# Substitutions in a minibinder against a putative quinol monooxygenase

The target was a putative quinol monooxygenase from Sphingomonadaceae.

Target sequence: MPVTVIAEFHAAPGKLDELTATLKAVLPDTRAYDGCLGLDSWLDPARDTIILTEQWVSHDHYDRYLAWRSETGVLAAAAGLLEGGAAGFVPRKCVAAGV

Starting binder sequence: VNVASSSSAEFRSLMRRIVLFARGAKRLSEALREMRALRRLLRAARRRGDRERIRLTRRVLRIYRRKARRLARRERRSGGSGSSSSAAAALAAD

Predicted complex (target, then binder):
């Protein structure tokens, strides 16, 4: 059964436009990554936060994807656009709640 | 993100993510940015008297300090000397 990952990207002050542009540039590779079934992007303008609702074949596929992003240096480079650096990236691995 | 109010599990998850960011850092400035954020977390943990958070944060800072030293050596060899004193101060501020 597919799984859901909800990921938040909290923009640093004044960095929302640049963060948005960065995500637009890198998300095609996310959508193409082995095990990604798709994603939607949302803005919460009150908190300068981009929210991704992602579907993956498994949480293990997501973990492999995230390790790959780490190895390429994309995560470290993006941290300059995030409130609190790495703390501004908050992925949540979810399971079905049954409701 | 308000890490000060997070659960112990959320804090540990954050530390694991910060280590992932360290593994991919390609520039000294990236490592130093995360070290500044980690020092803020350490100060907050000390104000709370939270021994576990102090211990975990210091461990991750050690990982970043090693990475920053490697990046600093690489950048000195490839380009010059311009930011060495700032890097040394940042590494020493542990």
């Amino acid at each position: 059964m597919p799984v859901t990952v909800i990921a938040e990207f909290h923009a640093a002050p004044g960095k929302l436009d640049e963060l948005t542009a960065t995500l637009k540039a890198v998300l095609p590779d996310t959508r193409a990554y082995d095990g990604c079934l798709g994603l939607d992007s949302w803005l919460d303008p009150a908190r300068d936060t981009i929210i991704l609702t992602e579907q993956w074949v498994s949480h293990d596929h997501y973990d492999r994807y995230l390790a790959w992003r780490s190895e390429t240096g994309v995560l470290a480079a993006a941290a300059g656009l995030l409130e609190g650096g790495a703390a501004g990236f908050v992925p949540r691995k979810c399971v079905a709640a049954g409701v | 993100v308000n890490v000060a109010s997070s659960s112990s599990a959320e804090f540990r998850s954050l530390m694991r993510r910060i280590v992932l960011f360290a593994r991919g850092a390609k520039r000294l400035s990236e490592a130093l940015r995360e070290m500044r954020a980690l020092r803020r977390l350490l100060r907050a943990a000390r104000r709370r008297g939270d021994r576990e958070r102090i211990r975990l944060t210091r461990r991750v800072l050690r990982i970043y300090r090693r990475k920053a030293r490697r990046l600093a050596r690489r950048e000195r060899r490839s380009g010059g000397s311009g930011s060495s004193s700032s890097a040394a101060a940042a590494l020493a501020a542990d």

All structures and outcomes described here were predicted computationally, and none was checked by experiment.

## L20F+F21W

The first mutant, L20F+F21W, enlarged neighbouring side chains on binder helix 1 and ranked lower than the starting design. L20 had rested against target L66 and S70, while F21 lay among target L75, A79, A86 and F89. The new residues kept those partners, with F20 also reaching target A67 and W21 target L82. However, binder R17 stopped packing against target F89, as did binder E34 against target G85, suggesting that the extra bulk disturbed the surrounding fit.

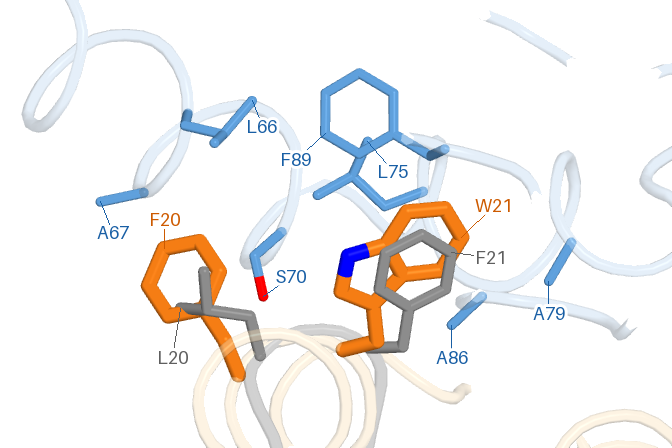
L20F+F21W near target L66, S70, L75 and F89, with old side chains in gray, new ones in orange and target residues in blue. These views use one predicted model apiece and draw its polar contacts as dashes; the description keeps to bonds found in a majority of the models.

## E30S

Predicted affinity fell with E30S, on binder helix 2. The glutamate had leaned on target A76, whereas serine, probably too short, found no lasting partner. Binder F21 gained a contact with target L82, but binder E34 lost its packing against target G85 and A86.

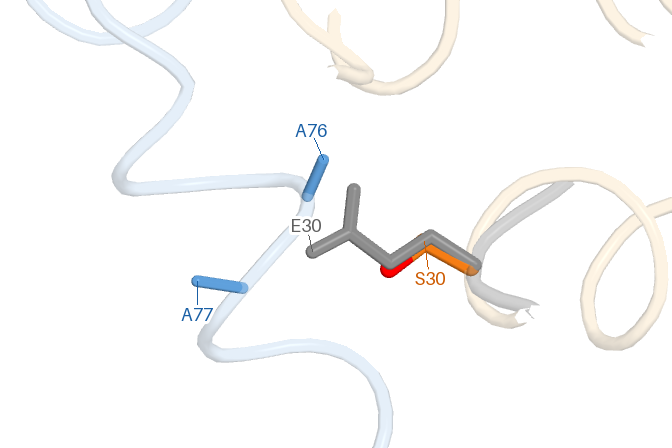
E30S beside target A76 and A77.

## F21L+G24Q

The helix 1 mutant F21L+G24Q was expected to be a far weaker binder, and it could not be placed reliably on the target. Leucine removed the aromatic ring from the hydrophobic patch around target L75, while glutamine added a side chain where G24 had only grazed target S70, G73 and A76. An underfilled patch, crowding at position 24, or both could have been responsible.

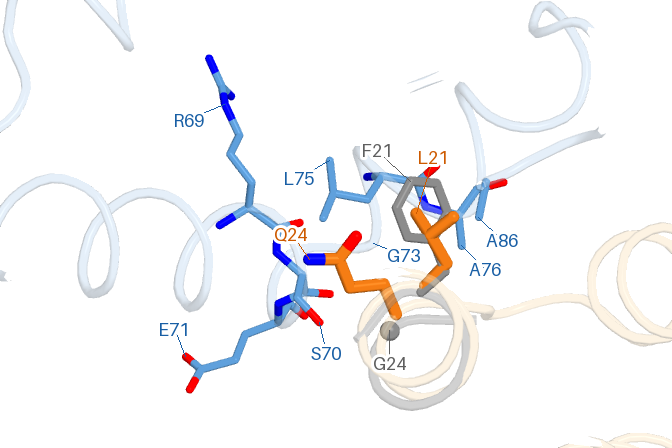
F21L+G24Q laid onto the parent's pose, near target S70, G73, L75, A76 and A86.

## E30R

Reversing a helix 2 charge with E30R was predicted to be very harmful. No dependable bound arrangement emerged, leaving the arginine's contacts unknown. Because the glutamate's partner had been the uncharged target A76, a broken salt bridge was no explanation, although a longer, positive side chain may have suited that spot poorly.

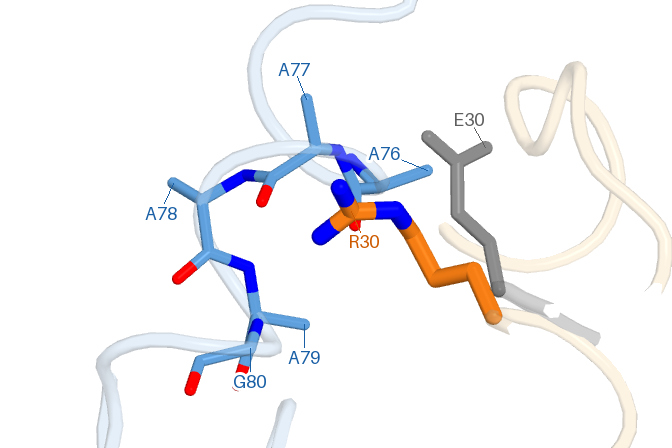
E30R superimposed on the parent's pose, alongside target A76 through G80.

## R17K+R33Q

The modelled interaction got weaker with R17K+R33Q. On binder helix 1, lysine preserved the arginine's packing against target F89 and the hydrogen bond to its backbone, but lost target P91. On helix 2, R33 had lain against target G80, whereas Q33 only brushed target A79 and G80. Both substitutions gave up some packing, so either might have contributed.

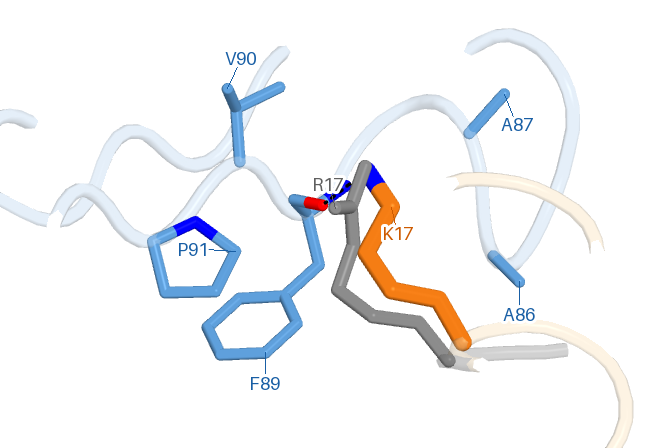
R17K near target A86, F89 and P91.

## F21R+R33W

F21R+R33W ranked far below the parent and yielded no trustworthy complex. Arginine put a charge where binder F21 had met a nonpolar surface, and burying an unpaired charge is usually costly. That was a plausible cause, but the bulky tryptophan replacing binder R33, next to target G80, could also have interfered.

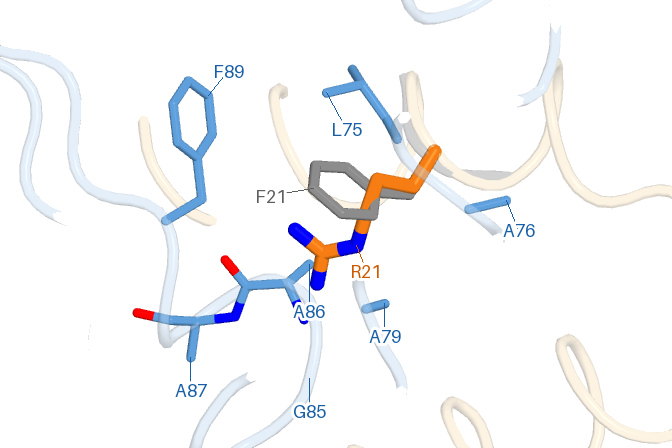
F21R laid onto the parent's pose, among target L75, A79, A86 and F89.

## S13R+A90V

With S13R+A90V, predicted affinity rose, and this mutant replaced the starting design as the parent. Neither position 13 on binder helix 1 nor position 90 on helix 4 touched the target consistently, before or after, so direct contacts did not explain the gain. Arginine favors a helix more than serine does and might have steadied helix 1, but the substitutions were never tested separately.

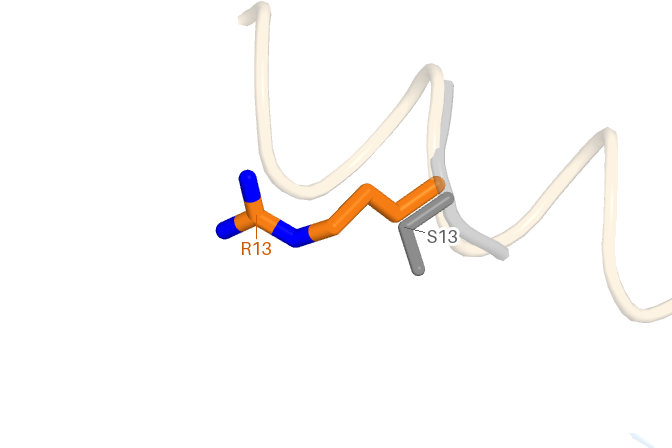
S13R, with no target residue near enough to be drawn.

## G24P+K26R

G24P+K26R made the modelled interaction much weaker, and the binder's placement became uncertain. In the parent, G24 on helix 1 skimmed the target, while K26 in the following loop hydrogen-bonded to the backbone of target E71 and lay against target G73. Proline restricts the backbone and lacks an amide hydrogen, so it may have distorted the end of the helix, though a cost from K26R could not be excluded.

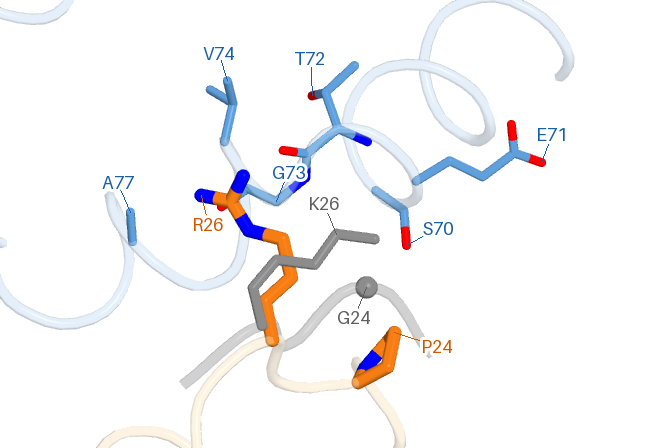
G24P+K26R superimposed on the parent's pose, near target S70, E71 and G73.

## R17F+E34D

Predicted affinity fell steeply for R17F+E34D, which had no reliable binding mode. Both original residues had hydrogen-bonded to the target backbone, R17 from helix 1 to target F89 and E34 from helix 2 to target A86. A phenylalanine side chain cannot donate such a bond, and aspartate is a methylene shorter than glutamate, so either anchor or both may have been lost.

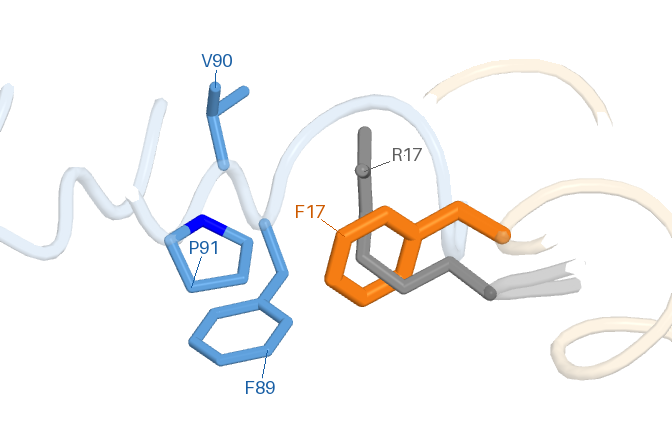
R17F laid onto the parent's pose, beside target F89, V90 and P91.

## F21L+E34D

Combining the smaller side chains of F21L+E34D also ranked far lower, with no convincing position on the target. Binder F21 and E34 had converged on target A86 from different helices, and trimming both plausibly loosened that grip. Each substitution had now appeared in two severe losses, but always with a partner, so their individual costs stayed unresolved.

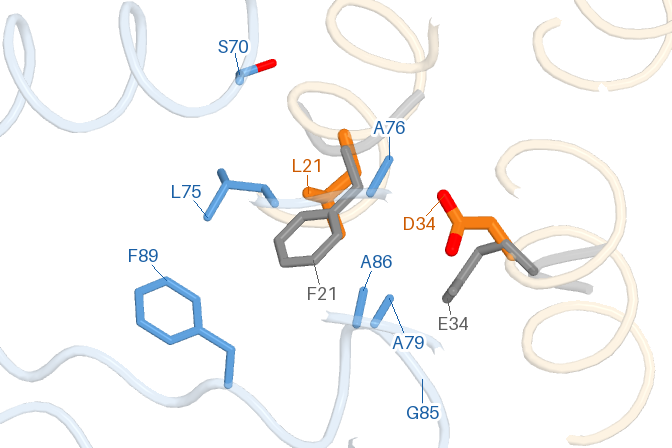
F21L+E34D placed in the parent's pose, near target L75, A79, G85, A86 and F89.

## S6M

S6M was predicted to be helpful and joined S13R and A90V in the parent. The position lay in the binder's N-terminal loop, where neither serine nor the larger, more hydrophobic methionine made a persistent target contact. The gain belonged to this substitution alone, yet the contacts offered no reason for it.

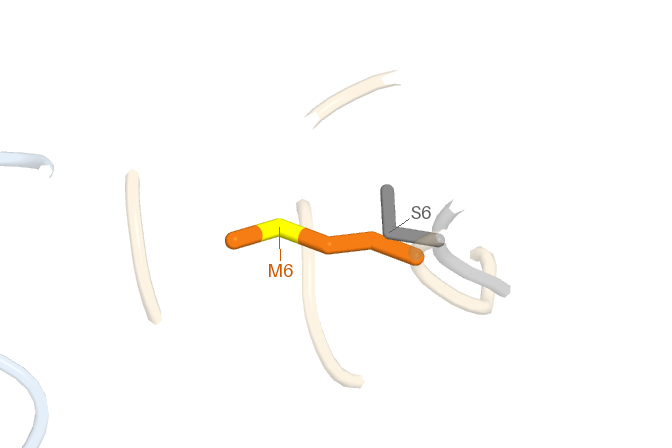
S6M, with no target residue within drawing distance.

## L32V

The L32V mutant ranked about level with the parent and was not carried forward. Although position 32 sat on binder helix 2 close to E30 and R33, neither leucine nor valine engaged the target steadily, consistent with a smaller hydrophobic residue being tolerated there.

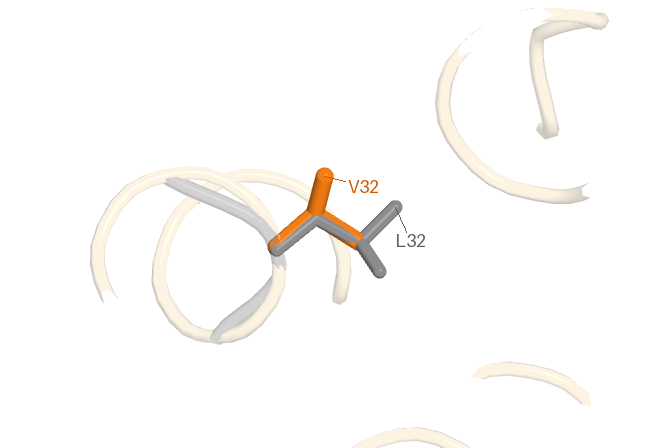
L32V, with no target residue close enough to appear.

## L14M+I18T

The modelled interaction grew stronger with L14M+I18T, and both helix 1 substitutions were kept in the new parent. M14 rested on target A87 as leucine had, while T18 settled against target A86, which I18 had only grazed in the previous parent. Binder E34 also regained packing against target G85. Flexible methionine and smaller threonine may have let the binder sit closer to these small target residues, but neither could be credited alone.

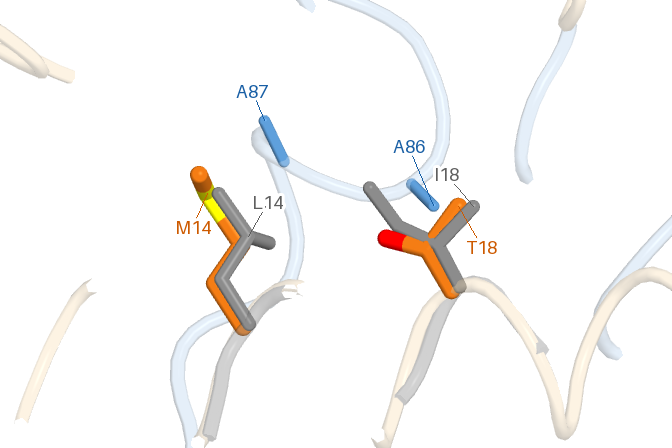
L14M+I18T beside target A86 and A87.

## L20H+E34Q

L20H+E34Q was expected to bind much more weakly. On helix 1, H20 kept the backbone hydrogen bond to target S70 but lost leucine's packing against target L66 and S70. On helix 2, Q34 still packed against target A86 and bonded to its backbone, but let go of target G85. Elsewhere, binder E30 picked up target A77 and binder R33 lost target G80. Since those hydrogen bonds survived, the likelier causes were reduced packing or removal of the glutamate's charge.

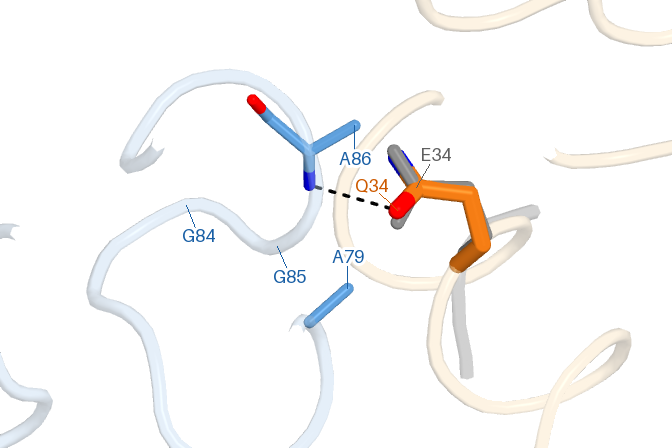
E34Q near target A79, G84, G85 and A86.

## R17K

Tried on its own, R17K ranked lower than the parent. This time lysine retained the packing against target F89 and P91 and the hydrogen bond to the F89 backbone, and even added a bond to the backbone of target A86. The contacts therefore did not explain the drop, and losing P91 could not account for both lysine mutants. Arginine's broad, flat guanidinium group may simply have suited this surface better.

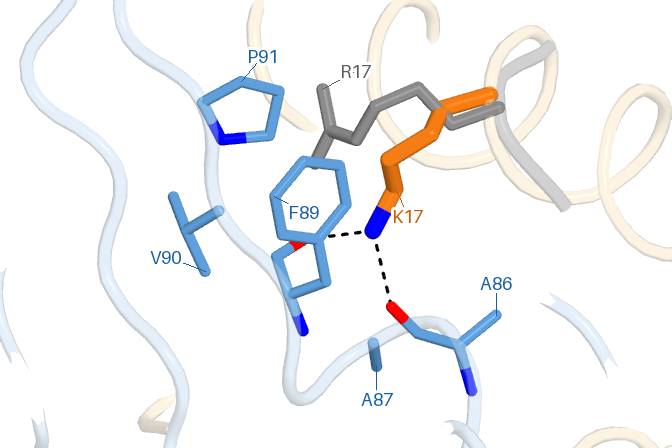
R17K alongside target A86, A87, F89, V90 and P91.

## E30K

E30K sent predicted affinity sharply down. The parent's contact between binder E30 and target A76 had no counterpart to inspect, because the mutant could not be positioned with confidence. Lysine and arginine had both cost more than serine at this helix 2 position, which suggested a penalty for a long, positive side chain beyond the loss of packing.

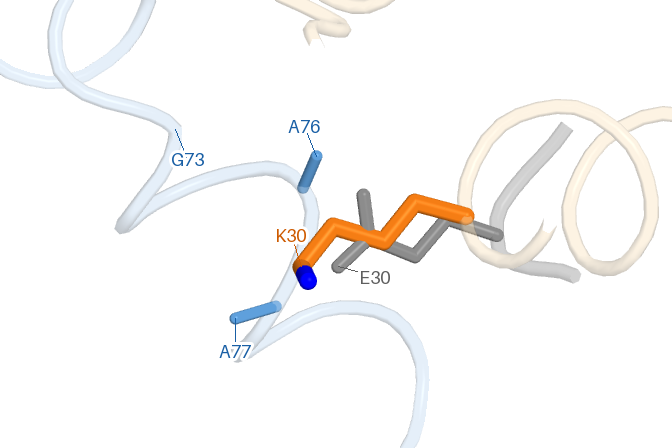
E30K laid onto the parent's pose, near target G73, A76 and A77.

## The final design: S6M+S13R+L14M+I18T+A90V

The best design carried S6M+S13R+L14M+I18T+A90V, ranked far higher than the start and had a confidently predicted interface.

Final binder sequence: VNVASMSSAEFRRMMRRTVLFARGAKRLSEALREMRALRRLLRAARRRGDRERIRLTRRVLRIYRRKARRLARRERRSGGSGSSSSAAAVLAAD

Its interface largely preserved the starting contacts. Binder R23 now also formed a salt bridge with target E71, and binder V1, still against target H10 but no longer target A87, made a backbone hydrogen bond to target E83. Neither binder residue had been substituted, so their contributions were untested.

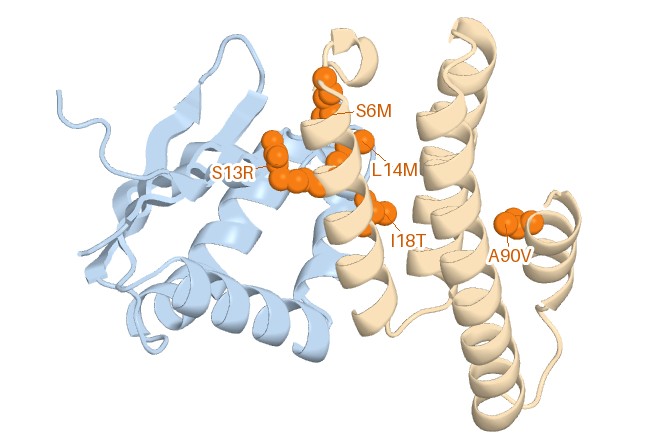
The whole final complex, with the target in pale blue, the binder in pale orange and side chains that differ from the start as orange spheres.

## What the predictions favored against this target

The predictions favored a snug hydrophobic centre on binder helix 1, with phenylalanine at 21 against target L75, A79, A86 and F89, and leucine at 20 against target L66 and S70. Around it they favored long side chains bonding to the target backbone: arginine at 17 to target F89, glutamate at 34 to target A86 and, less certainly, lysine at 26 to target E71. Glutamate at 30 and arginine at 33 covered target A76 and G80, while methionine at 14 and threonine at 18 together suited target A87 and A86.

The clearest things to avoid, each tested alone, were a positive residue at binder position 30 and, less severely, serine there or lysine at 17. Paired substitutions also argued against resizing or charging F21, replacing L20 with a ring, giving up glycine at 24, and shortening or neutralizing E34. Added contacts did not guarantee a higher rank, and the predicted gains came from leaving the central residues intact while changing their neighbours or positions away from the interface.